# Editing a minibinder against a Clostridium DUF3037 protein

The target was a DUF3037 domain-containing protein from Clostridium.

Target sequence: MFNIDYSILCHHPSLVSKDCITLAILLFNRDTKETALISTQNWDRVHLFNENLDIDLVKLQLEGIEDEIVDIAKAPKFSLEKYTKFYINDLKFTEIISTKADNFEDFVKKCSKQYLISDFNEKIIIK

Starting binder sequence: SSRREEIARILRRMLAAQMEHLERIIGEEFEEAAERGGSLQDVAETYELFSRGRRGRYRFMLSKL

The predicted pose of the binder on its target:
Amino acid sequence: MFNIDYSILCHHPSLVSKDCITLAILLFNRDTKETALISTQNWDRVHLFNENLDIDLVKLQLEGIEDEIVDIAKAPKFSLEKYTKFYINDLKFTEIISTKADNFEDFVKKCSKQYLISDFNEKIIIK
Amino acid sequence: SSRREEIARILRRMLAAQMEHLERIIGEEFEEAAERGGSLQDVAETYELFSRGRRGRYRFMLSKL
Repeated sequence: MFNIDYSILCHHPSLVSKDCITLAILLFNRDTKETALISTQNWDRVHLFNENLDIDLVKLQLEGIEDEIVDIAKAPKFSLEKYTKFYINDLKFTEIISTKADNFEDFVKKCSKQYLISDFNEKIIIK
Repeated sequence: SSRREEIARILRRMLAAQMEHLERIIGEEFEEAAERGGSLQDVAETYELFSRGRRGRYRFMLSKL
């Protein structure tokens, strides 16, 4: 059993509206320090949701998270809660969800299907 | 191209906002540690970790333009 923390990265077109669209899932295995980033590849649904969203900028922001998380997640002072707490608005992380699983990769694939329902070829990076 | 320059300007503004946010949260953690006898060194190490990570992330994104 591994202890897994994860958070959903969403785009919120309004600071007061509950409407949001899932862009990515960031996962952290507290026992092994492994990370996973599941990123949407269906940008048409994102554009349809908010035609004014700069998709190129959002893609770049996701690449930035992918690059950052690998090294920072190995540090003793790292926690996913702190990482997401320090992350700023426009794209927002949900509250941390903590769970247990027997296999990290299998759980990552389960999360992909559960949270990115309309993606068939989402990008999954496990480090 | 002018689009690359526009995105670069946006990223630099976002980095500034990210650092301001980090500093505000860390300032609150310093105050809490001082009040409750917590480790000021642990808070400082947390700040160094996440500030370095954040600057690195934006340096990476700028390099992709």

All structures and binding effects described here were computed, and none was measured.

## Methionine 61 to leucine

Met61, on the binder's second helix, rested against the target's Leu60 and Gly64. Predicted binding by the leucine variant trailed far behind that of the starting design, which remained the current lead.

Leucine touched the same residues, but other contacts disappeared: binder Leu49 with target Phe78, binder Phe60 with target Glu63, and the hydrogen bond from binder Arg54's backbone to target Glu68. A branched side chain may have fitted this helix surface less well than flexible methionine, shifting the binder.

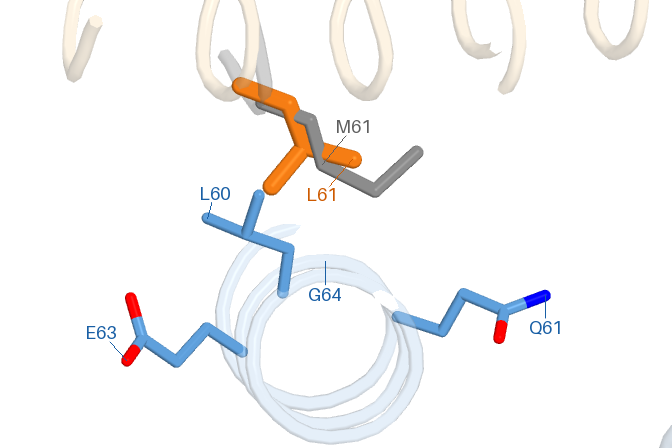
Methionine 61 to leucine, with the old side chain in gray, the new one in orange, and target Leu60, Gln61, Glu63 and Gly64 in blue. Throughout, dashed lines are the polar contacts of just the one model drawn; the discussion ignores those that don't recur across predictions.

## Isoleucine 25 to asparagine

Ile25, on the binder's first helix, lay against target Lys85 and Phe86. In the prediction, the asparagine variant engaged the target more strongly than the current lead did, and the edit was carried forward.

Asn25 kept only the Phe86 contact, while binder Glu29 gained a salt bridge to target Lys82. A compact polar side chain may have suited this lysine-rich neighborhood better than a hydrophobic one.

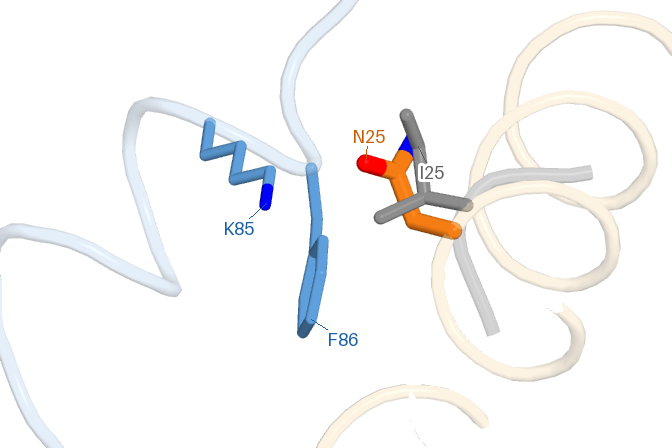
Isoleucine 25 to asparagine, beside target Lys85 and Phe86.

## Arginine 54 to isoleucine

Arg54, on the binder's second helix, hydrogen-bonded through its backbone to target Glu68 and also bonded to the backbone of target Phe86. In this model, isoleucine appeared to leave the binder better at binding the target. This variant, which also carried Asn25, became the current lead.

Ile54 gave up those hydrogen bonds and merely grazed Glu68, so the contacts did not explain the gain. Possibly, confining a long, charged arginine at the interface had cost more than its bonds repaid.

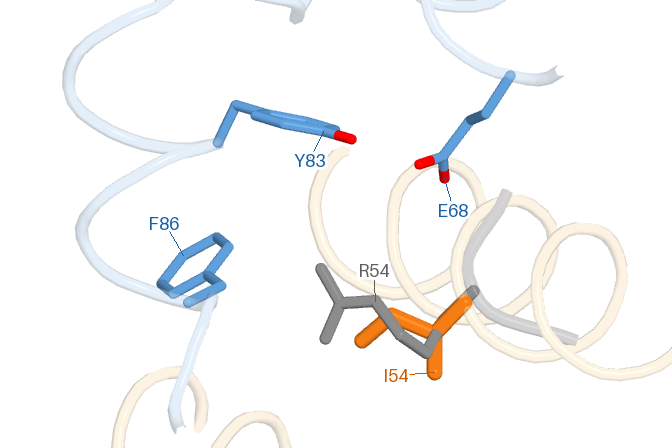
Arginine 54 to isoleucine, with target Glu68, Tyr83 and Phe86.

## Glutamine 18 to serine

Gln18, on the binder's first helix, leaned on target Ile88 and hydrogen-bonded to its backbone. No effect on affinity was expected from serine, and the edit was not kept.

Ser18 hardly reached Ile88. Binder Met14 gained contact with target Asn89, while binder Ile26 and Thr46 lost touch with target Phe86. The glutamine's hydrogen bond therefore seemed dispensable.

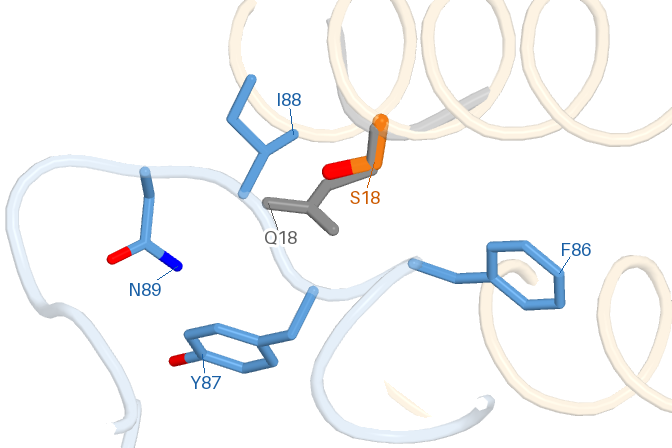
Glutamine 18 to serine, near target Phe86, Tyr87, Ile88 and Asn89.

## Arginine 3 to histidine

Near the start of the binder's first helix, Arg3 formed salt bridges with target Asp54 and Asp56. With histidine in place, the binder matched the current lead in predicted binding, so arginine stayed.

His3 hydrogen-bonded to Asp56, and binder Leu65 picked up a contact with target Leu60. Since histidine is mostly uncharged at neutral pH, a full positive charge was probably not essential here.

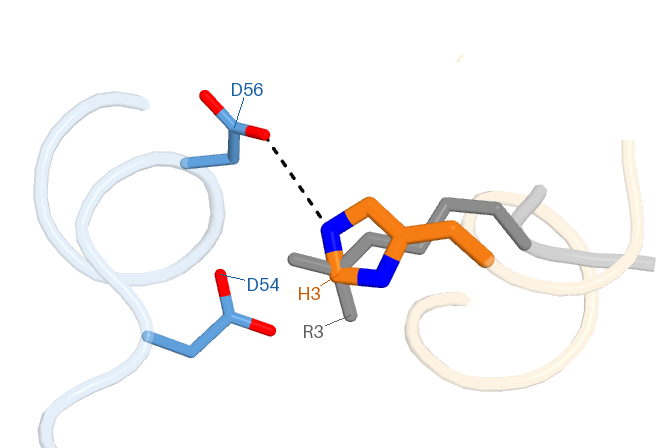
Arginine 3 to histidine, with target Asp54 and Asp56.

## Methionine 14 to glutamine

Met14, on the binder's first helix, sat against target Gln61. With glutamine, the binder was expected to bind about as tightly, and the current lead was unchanged.

Gln14 made hydrogen bonds to target Gln61 and Asn89, while binder Leu11 lost contact with target Leu57. Polar groups must give up bonds to water before pairing with each other, which may explain why the new bonds brought no net gain.

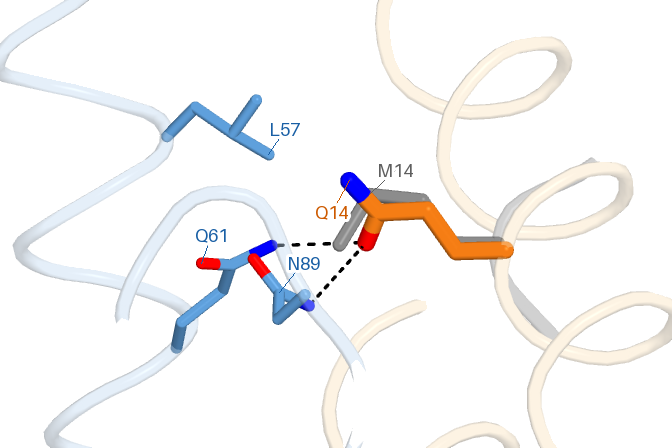
Methionine 14 to glutamine, among target Leu57, Gln61 and Asn89.

## Glutamine 18 to tryptophan

This edit put a large aromatic side chain where binder Gln18 had touched target Ile88 and bonded to its backbone. Computed binding by the tryptophan variant fell far short of that of the current lead, and glutamine stayed.

Trp18 spread across target Phe86, Tyr87 and Ile88 without the backbone bond. Binder Arg57 gained a hydrogen bond to target Tyr83 but left target Ile65, and binder Leu11 and Thr46 parted from target Leu57 and Phe86, respectively. Serine had lost the same backbone bond without penalty, so the likelier cause was bulk that disturbed the seating of both helices.

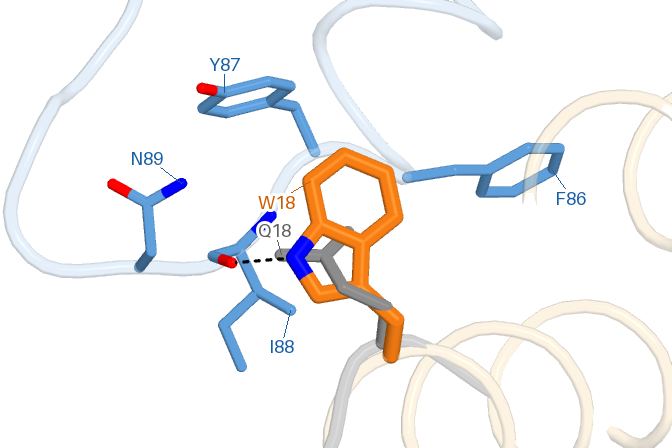
Glutamine 18 to tryptophan, beside target Phe86, Tyr87, Ile88 and Asn89.

## Arginine 36 to asparagine

Arg36, on the binder's first helix, had no lasting contact with the target. The predicted effect of asparagine on affinity was negligible, and the edit was set aside.

Asn36 did not engage the target either, so the position was presumably too remote to matter.

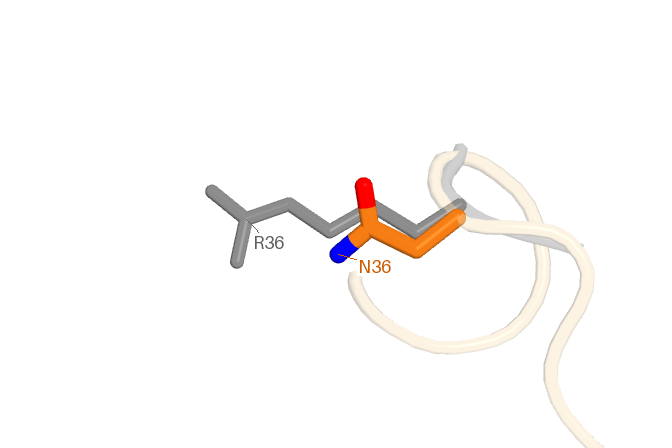
Arginine 36 to asparagine, with no target residue near enough to be shown.

## Glutamate 29 to methionine

In the current lead, Glu29 on the first helix only brushed target Lys82 and Phe86. With methionine in place, the binder's modelled performance was level with that of the current lead, which was retained.

Met29 settled against Phe86, but binder Ile26 lost its own contact with that residue. One hydrophobic contact may simply have replaced another.

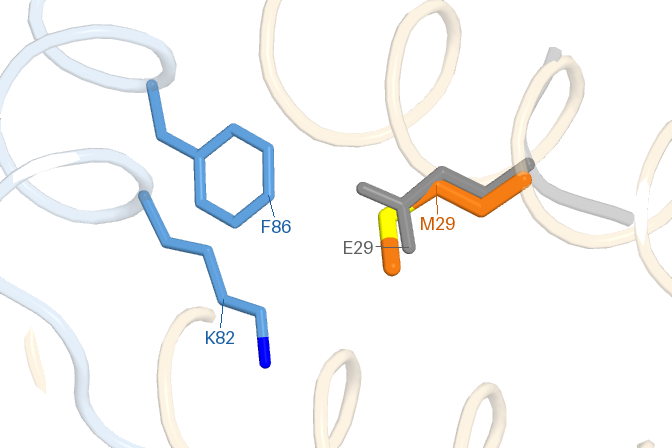
Glutamate 29 to methionine, near target Lys82 and Phe86.

## Lysine 64 to arginine

Lys64, near the end of the binder's second helix, lay against target Leu60 and formed a salt bridge with target Glu63. With arginine, the binder was expected to bind just as tightly, and lysine stayed.

Arg64 reproduced these interactions, suggesting that either long, positive side chain could do the same job.

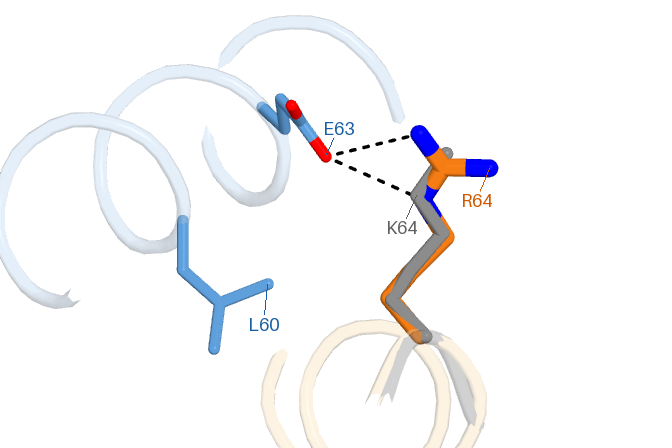
Lysine 64 to arginine, with target Leu60 and Glu63.

## Glutamate 29 to glutamine

This edit removed the charge from binder Glu29, which made only glancing contact with target Lys82 and Phe86. Predicted binding by the glutamine variant resembled that of the current lead, and the edit was not adopted.

Gln29 skimmed target Lys85 and Phe86. Binder Thr46 gained contact with target Lys82, while binder Ile26 lost Phe86. The charge apparently mattered little, which cast doubt on the Glu29 salt bridge as the reason for the earlier gain with Asn25.

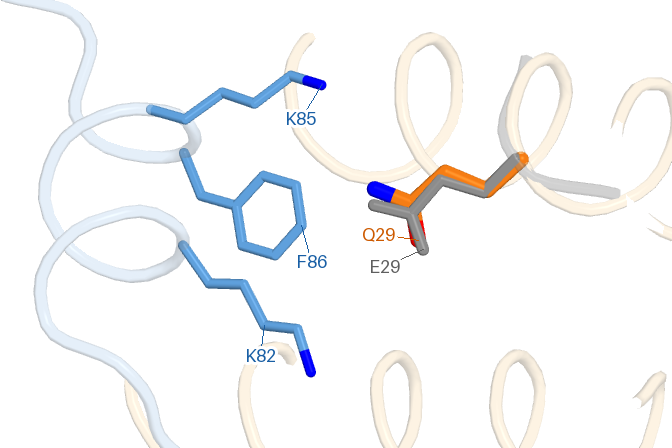
Glutamate 29 to glutamine, near target Lys82, Lys85 and Phe86.

## Asparagine 25 to serine

Binder Asn25, introduced earlier, rested on target Phe86. The serine variant was predicted to engage the target about as strongly as the current lead did, so asparagine remained.

Ser25 still touched Phe86, and binder Glu29 formed a salt bridge with target Lys85. The position seemed to favor small polar side chains, with no special need for asparagine.

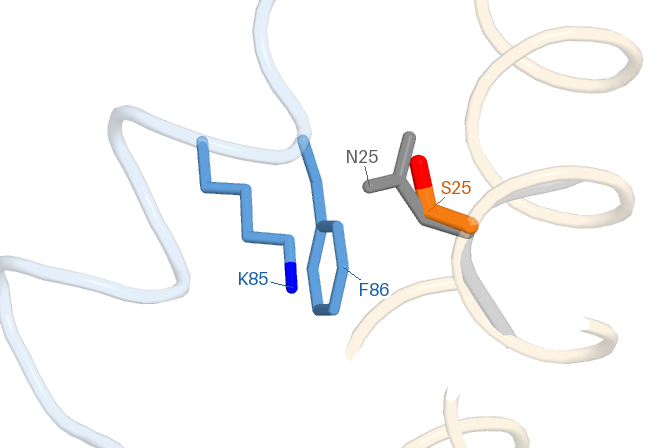
Asparagine 25 to serine, beside target Lys85 and Phe86.

## Phenylalanine 50 to tyrosine

Phe50, on the binder's second helix, nestled among target Ile72, Phe78, Lys82, Tyr83 and Phe86. In this model, tyrosine appeared to leave the binder no better or worse at binding, and it was not kept.

Tyr50 preserved those contacts and added a hydrogen bond to the backbone of target Ser79. The ring probably did the work in this largely hydrophobic pocket, with the hydroxyl's bond only offsetting the cost of burying it.

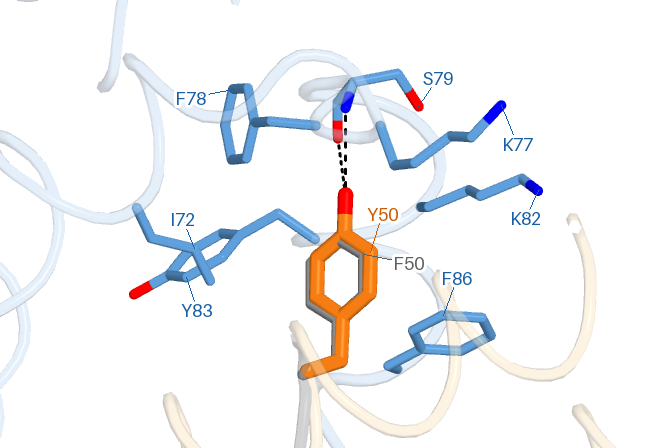
Phenylalanine 50 to tyrosine, among target residues including Ile72, Phe78, Ser79, Tyr83 and Phe86.

## Methionine 14 to asparagine

A short amide replaced binder Met14, which had lain against target Gln61. In the computation, the asparagine variant engaged the target about as strongly as the current lead did, and methionine stayed.

Asn14 made only faint contact with target Gln61 and Asn89. With methionine, glutamine and asparagine faring alike, this position probably contributed little.

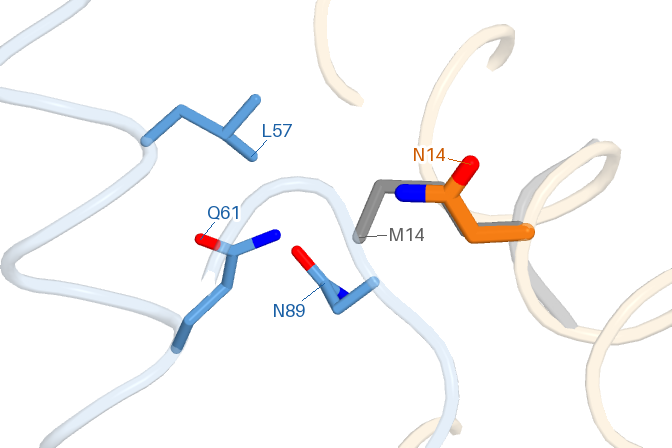
Methionine 14 to asparagine, with target Leu57, Gln61 and Asn89.

## Methionine 61 to asparagine

In the current lead, Met61 stretched across target Leu60, Gln61 and Gly64. In this model, asparagine appeared to leave the binder worse at binding the target, and the edit was dropped.

Asn61 kept the Leu60 contact and hydrogen-bonded to the Gly64 backbone, but it no longer touched target Gln61, and binder Lys64 lost its salt bridge to target Glu63. Asparagine and leucine are both branched and shorter than methionine, so reach and flexibility may have mattered more than hydrophobicity alone.

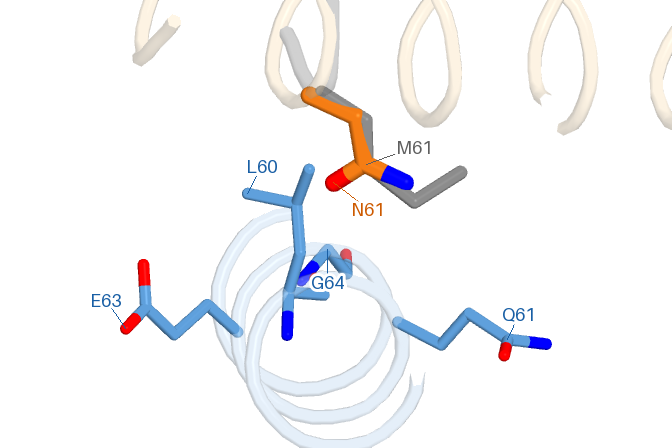
Methionine 61 to asparagine, with target Leu60, Gln61, Glu63 and Gly64.

## Lysine 64 to threonine

This edit replaced binder Lys64, which touched target Leu60 and paired with target Glu63, with a short, neutral residue. No appreciable effect on affinity was expected, and the current lead stood.

Thr64 scarcely reached either residue, and binder Leu11 lost contact with target Leu57. The salt bridge was apparently worth little, perhaps because water competed for it at the end of the helix.

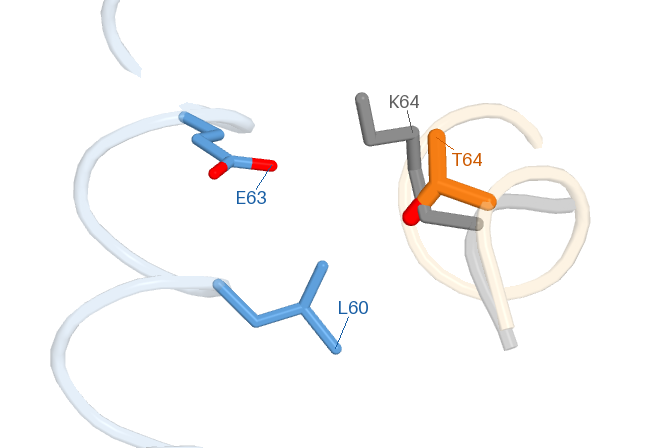
Lysine 64 to threonine, near target Leu60 and Glu63.

## The final design

The best design combined isoleucine 25 to asparagine with arginine 54 to isoleucine. It was predicted to bind far better than the starting design, and its interface was modelled with confidence.

Final binder sequence: SSRREEIARILRRMLAAQMEHLERNIGEEFEEAAERGGSLQDVAETYELFSRGIRGRYRFMLSKL

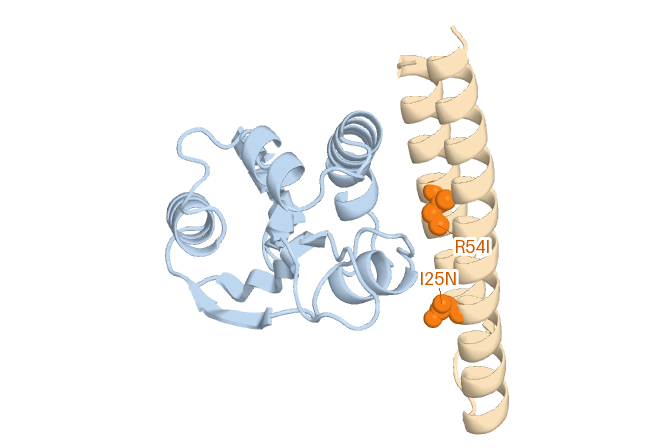
The final complex, with the target in pale blue, the binder in pale orange, and the side chains that differ from the start as orange spheres.

## What this target wanted from a binder

The modelled interface centered on target Phe86, surrounded by binder His21, Leu22, Asn25, Ile26, Thr46 and Phe50. Binder Leu49 and Phe50 covered target Ile72 and Phe78, while binder Arg57, Phe60 and Met61 lined the target helix around Gly64. Binder Asp42 and Arg57 paired with target Lys77 and Glu68, respectively. Of these binder positions, only 25, 50 and 61 were edited, so the roles of the rest were inferred from contacts alone.

On the binder, the predictions favored a small polar residue at 25, isoleucine over arginine at 54, and long, unbranched methionine at 61. Phenylalanine and tyrosine served equally at 50, as did glutamine and serine at 18. Positions 3, 14, 29, 36 and 64 tolerated the edits tried without benefiting.

The predictions argued against tryptophan's bulk at 18 and shorter, branched side chains at 61. Added hydrogen bonds were no guarantee of improvement, and a fit that left both helices well seated seemed to count for more.